Target, a bacterial Sel1 repeat family protein: MNNYTKTLADGLSAYEQRNYKQAAEIWAVLANQGDAEAQFSLGVMFKNGIGVPQNDTEAMGWLRKSADQNHEHAKLIVDVIDRESEDNVPVPPQS

Starting design, a 65-residue minibinder: QKKKKKSKKQKALKLLLEKLEKKKKKLEKIGKNTTNEEEIEKIREADVRADIIIDIIKQLLAQLQ

The site is mostly helical. Binder helix 2 lies across target L12, Y15, W27, F40, V44, I77 and I81, a largely nonpolar surface accompanied by the polar E16, E37, K47 and N48. Binder helix 1 meets target H73, L76, V80 and R83.

All structures and binding effects described here are computed predictions rather than measurements. Each mutant is made from, and compared with, the best design so far, called the template.

## Mutant 1: R49→F

Binder R49, in helix 2, forms a salt bridge with target E37. Against the target, the R49→F mutant is predicted to perform worse than the template. F49 rests against target L12 and E37; elsewhere, binder L60 gains target V80 and binder Q59 loses target N48. The added packing probably does not repay the lost charge pair, and R49 stays.

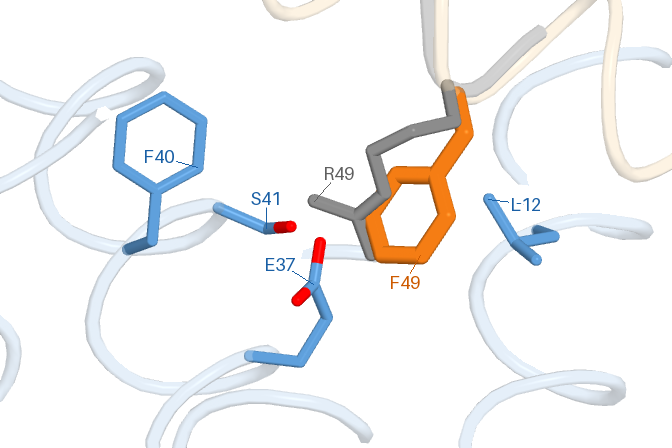
R49→F, with the old side chain in gray, the new one in orange and target L12, E37, F40 and S41 in blue. Here and below, any dashes link polar atoms that lie close in one sampled model; the text counts only contacts that most of the models share.

## Mutant 2: L20→Q

Binder L20, in helix 1, has no lasting contact with the target. The L20→Q mutant, modelled in the complex, is seemingly a stronger binder. Its amide forms a hydrogen bond to target H73, which leucine cannot do and which likely explains the gain. This mutant becomes the template.

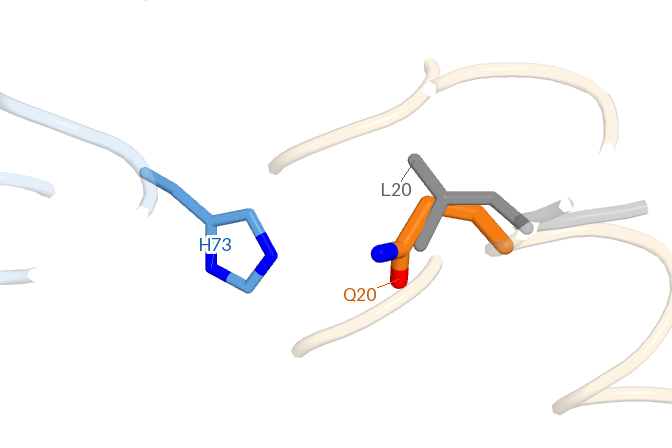
L20→Q beside target H73.

## Mutant 3: L13→W

Binder L13, in helix 1, sits against target V80. Judged against the template, L13→W confers greatly diminished predicted binding. The binder can no longer be placed reliably, so new contacts are unknown. The indole may be too bulky for the space beside V80. L13 is kept.

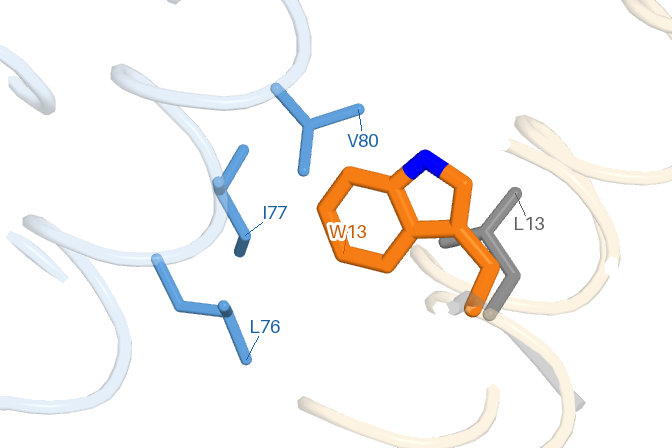
L13→W with target L76, I77 and V80.

## Mutant 4: I52→F

Binder I52, in helix 2, nestles among target Y15, W27 and V44. I52→F is expected to make for a far worse binder. No dependable bound arrangement emerges, suggesting that this nonpolar pocket fits isoleucine closely and cannot accommodate a rigid ring. I52 is retained.

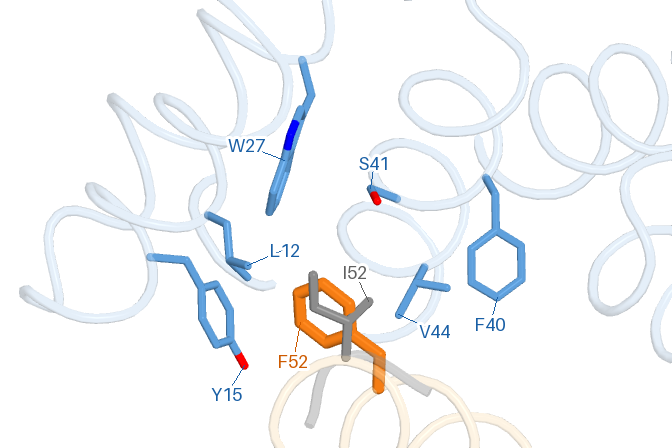
I52→F among target Y15, W27, F40 and V44.

## Mutant 5: V48→E

Binder V48, in helix 2, touches target L12, Y15 and E16. With V48→E, the modelled interaction is severely undermined. The geometry of the complex becomes uncertain, but the change would plausibly put a carboxylate against nonpolar surface and near the like charge of target E16. The template keeps V48.

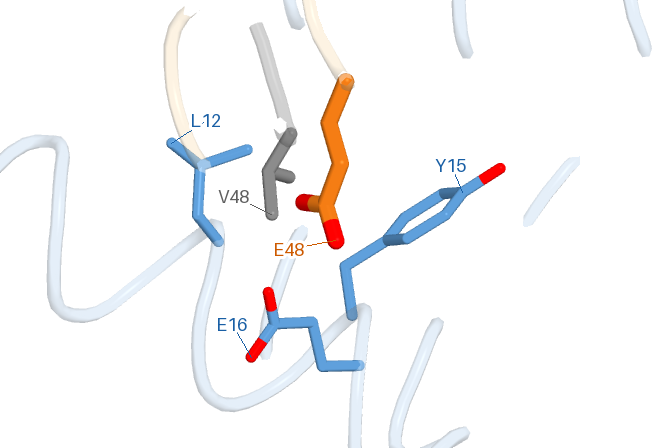
V48→E with target L12, Y15 and E16.

## Mutant 6: D55→F

Binder D55, in helix 2, hydrogen-bonds to target Y15 and has a backbone hydrogen bond with target N48. The predicted outcome of D55→F is a less stable complex. F55 leans on target N48 and I50 but makes neither bond. Binder L16 gains target L76, while binder R44 loses a salt bridge to target E16 and binder V48 loses target Y15. The polar links appear to be worth more than the new packing, and D55 remains.

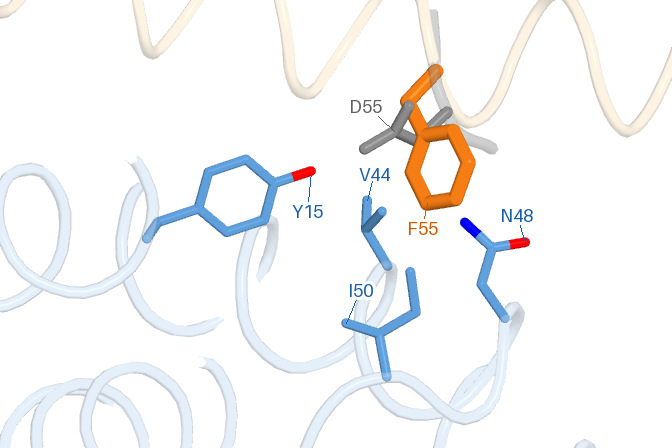
D55→F near target Y15, V44, N48 and I50.

## Mutant 7: L16→F

In the template, binder L16 of helix 1 touches target H73. The L16→F mutant is predicted to perform on par with the template. The ring reaches target H73, L76 and I77, but binder Q20 loses its hydrogen bond to H73, so gain and loss may cancel. The change is not adopted.

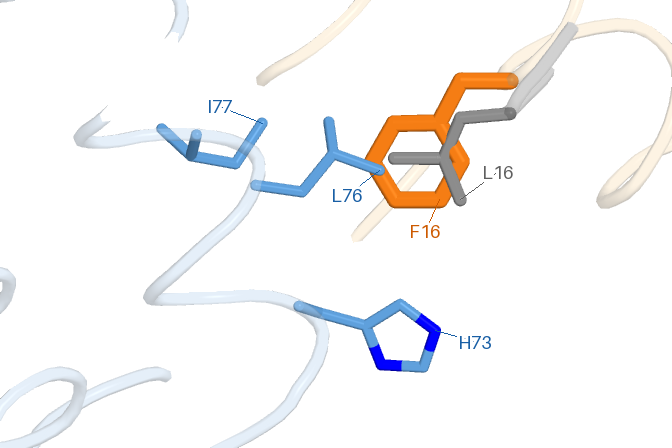
L16→F with target H73, L76 and I77.

## Mutant 8: I52→E

Binder I52 occupies the pocket formed by target Y15, W27 and V44. Modelled with the target, the I52→E mutant is seemingly a much weaker binder. Its placement is too uncertain to assign contacts. Burying a charge among these side chains would cost glutamate its hydration, probably with little in return. I52 stays.

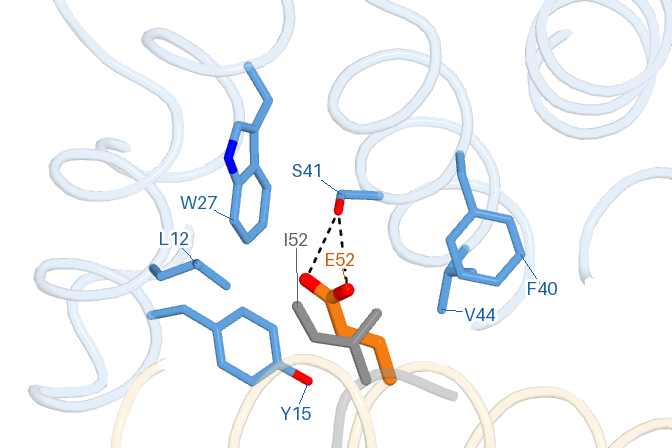
I52→E among target Y15, W27, F40 and V44.

## Mutant 9: I56→A

Binder I56, in helix 2, lies against target V44, K47 and I77. Relative to the template, I56→A confers diminished predicted binding. Alanine reaches only V44, although binder L16 picks up target L76 and binder R49 picks up target E37. The position seems to need a larger nonpolar side chain, and I56 is kept.

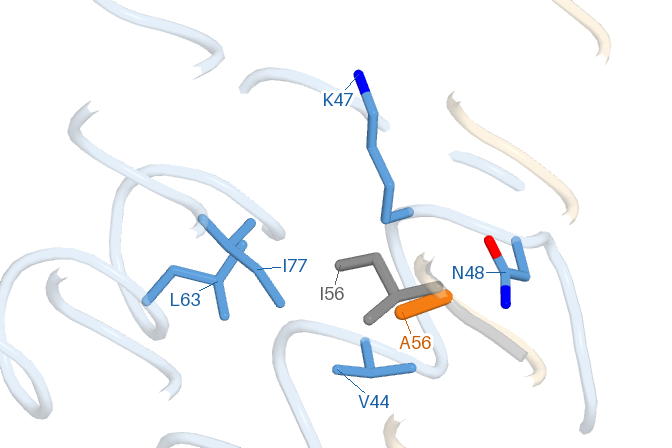
I56→A with target V44, K47, N48, L63 and I77.

## Mutant 10: L16→V

Binder L16 contacts target H73 from helix 1. L16→V makes for an essentially unchanged binder in the prediction. Valine touches target L76 instead of H73. Since phenylalanine is also tolerated, the position appears to accept nonpolar side chains of varied size. The template retains L16.

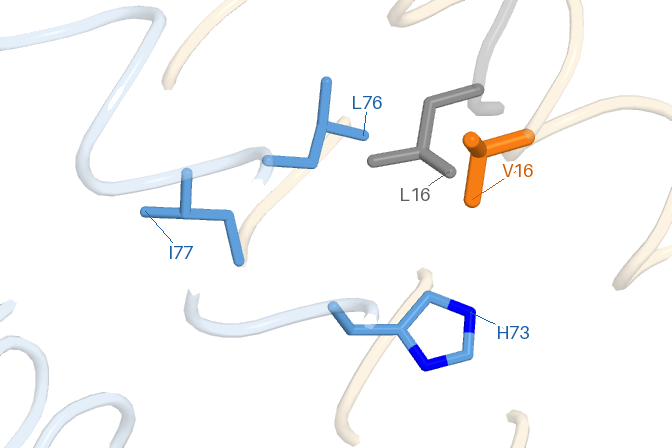
L16→V with target H73, L76 and I77.

## Mutant 11: K8→I

Binder K8, in helix 1, makes no persistent target contact. With K8→I, the computed interaction is largely undisturbed. Isoleucine does not engage the target either, which probably explains the result; added contacts of binder R49 with target E37 and binder I52 with target S41 bring no evident benefit. K8 remains.

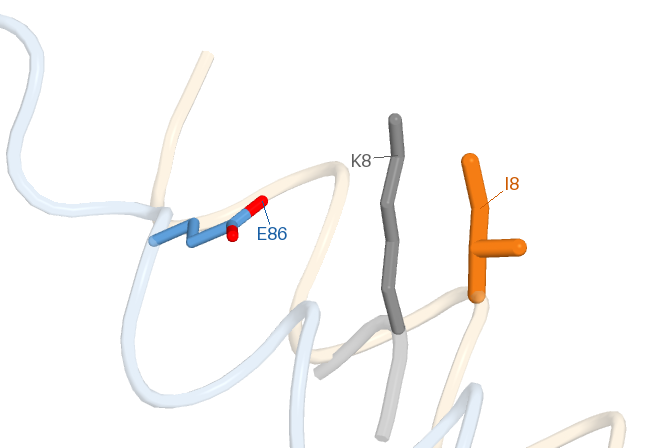
K8→I with target E86.

## Mutant 12: I52→L

Binder I52, held by target Y15, W27 and V44, is here exchanged for its isomer. I52→L is predicted to destabilize the complex. Leucine keeps the same partners, but other contacts shift: binder L16 and Q59 gain target L76 and K47, respectively, while binder R49 and L60 lose target L12 and I77. Different branching may reseat the helix, implying that shape matters here as well as hydrophobicity. I52 is retained.

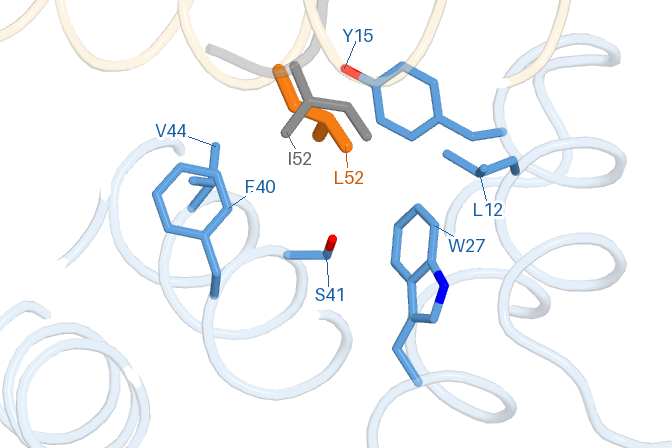
I52→L among target Y15, W27, F40 and V44.

## Mutant 13: T34→S

Binder T34 lies in a loop, clear of the target. The T34→S mutant is expected to perform about as well as the template. Serine also makes no steady contact, so the lost methyl group presumably has no role at the interface. The change is not carried forward.

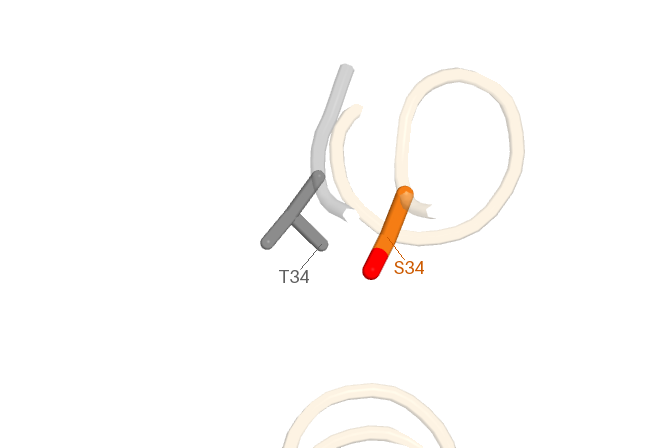
T34→S, with no target residue near enough to draw.

## Mutant 14: L15→A

Binder L15, in helix 1, has no regular partner on the target. The modelled L15→A mutant is seemingly no different as a binder. Alanine has no partner either, consistent with a position outside the binding face. L15 stays.

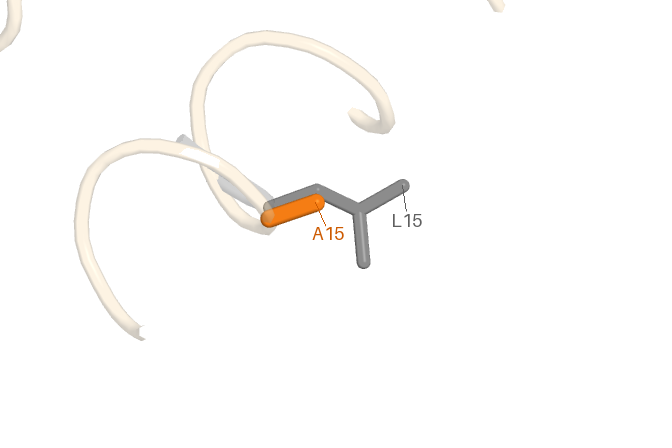
L15→A, with no target residue close enough to show.

## Mutant 15: I56→N

Binder I56 spans target V44, K47 and I77. Judged against the template, I56→N confers sharply diminished predicted binding. Asparagine still touches V44 and I77 but loses K47. The drop exceeds that for alanine, suggesting that a polar amide against this nonpolar patch costs more than leaving it underfilled. I56 is kept.

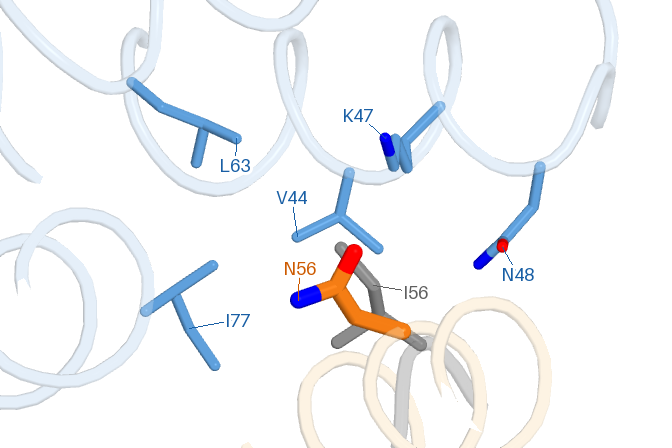
I56→N with target V44, K47, N48, L63 and I77.

## Mutant 16: Q63→E

Binder Q63, near the end of helix 2, only grazes target K47. Against the target, Q63→E is predicted to make for a better binder. Glutamate forms a salt bridge with K47, and binder Q59 now rests against that lysine too. These gains apparently outweigh any repulsion from nearby target D56 and E84. This mutant, which also carries Q20, becomes the template.

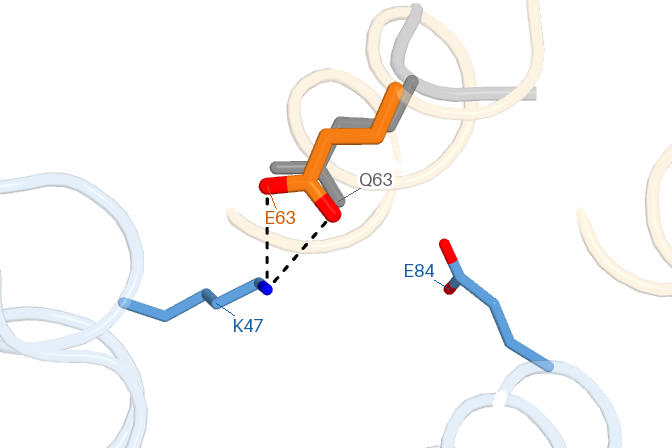
Q63→E with target K47 and E84.

## Mutant 17: K5→R

Binder K5, early in helix 1, lies against target D87. With K5→R, the predicted strength of the interaction is about the same. Arginine forms a salt bridge with D87, but a charge pair at the edge of the site may add little in competition with water. K5 is retained.

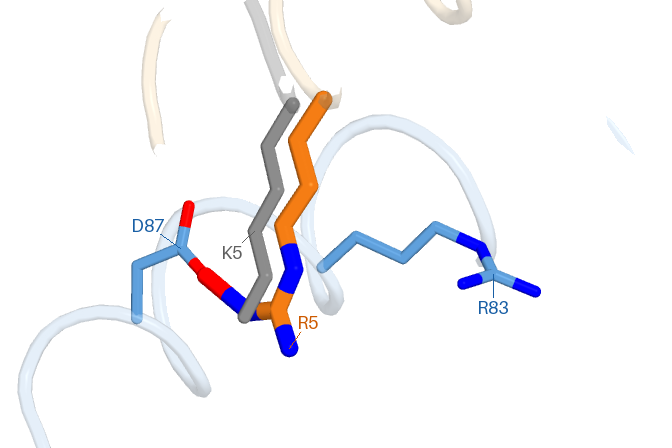
K5→R with target R83 and D87.

## Mutant 18: K8→R

Binder K8 lacks a consistent contact with the target. K8→R leaves the computed stability of the complex essentially unchanged. Arginine merely brushes target E86 and D87, while binder K9 trades target E84 for V80. As with isoleucine, the side chain seems too peripheral to matter, and K8 stays.

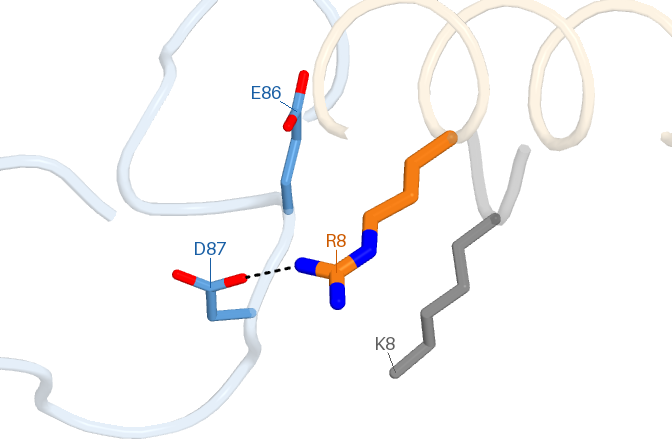
K8→R with target E86 and D87.

## Final design and site preferences

The best design is mutant 16, which combines L20→Q and Q63→E and is predicted to bind far better than the starting design, with a confidently modelled interface.

Final sequence: QKKKKKSKKQKALKLLLEKQEKKKKKLEKIGKNTTNEEEIEKIREADVRADIIIDIIKQLLAELQ

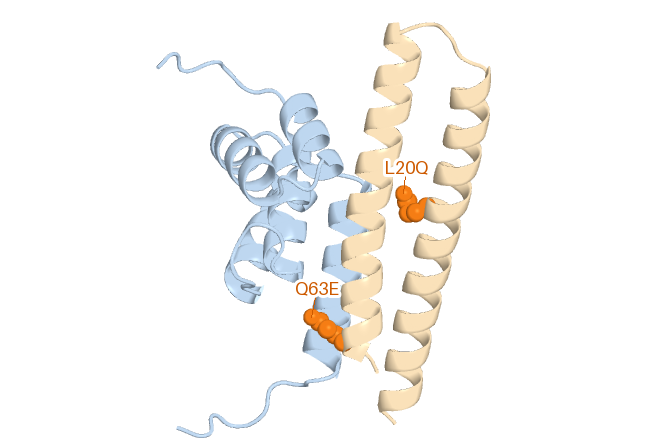
The final complex, with the target in pale blue, the binder in pale orange and the changed side chains, Q20 and E63, as orange spheres.

The predictions favor a closely fitted nonpolar core on binder helix 2. Position 52 prefers isoleucine against target Y15, W27 and V44, even over leucine. Position 56 favors a sizeable hydrophobic side chain against target V44 and I77, and valine at 48 suits target L12 and Y15. On helix 1, leucine at 13 suits target V80 far better than tryptophan does. Binder I53 and L60 also line the interface, but their preferences are untested.

Around this core, the predictions favor matched polar partners: binder Q20 for target H73, binder E63 for target K47 and binder D55 for target Y15. Arginine is preferred to phenylalanine at binder position 49, near target E37, although their salt bridge is absent from the final model. Binder positions 5, 8, 15, 16 and 34 tolerate the changes tried. The changes to avoid, according to the models, are acidic residues at 48 or 52, a small or polar residue at 56, and bulky aromatic rings at 13, 49, 52 or 55.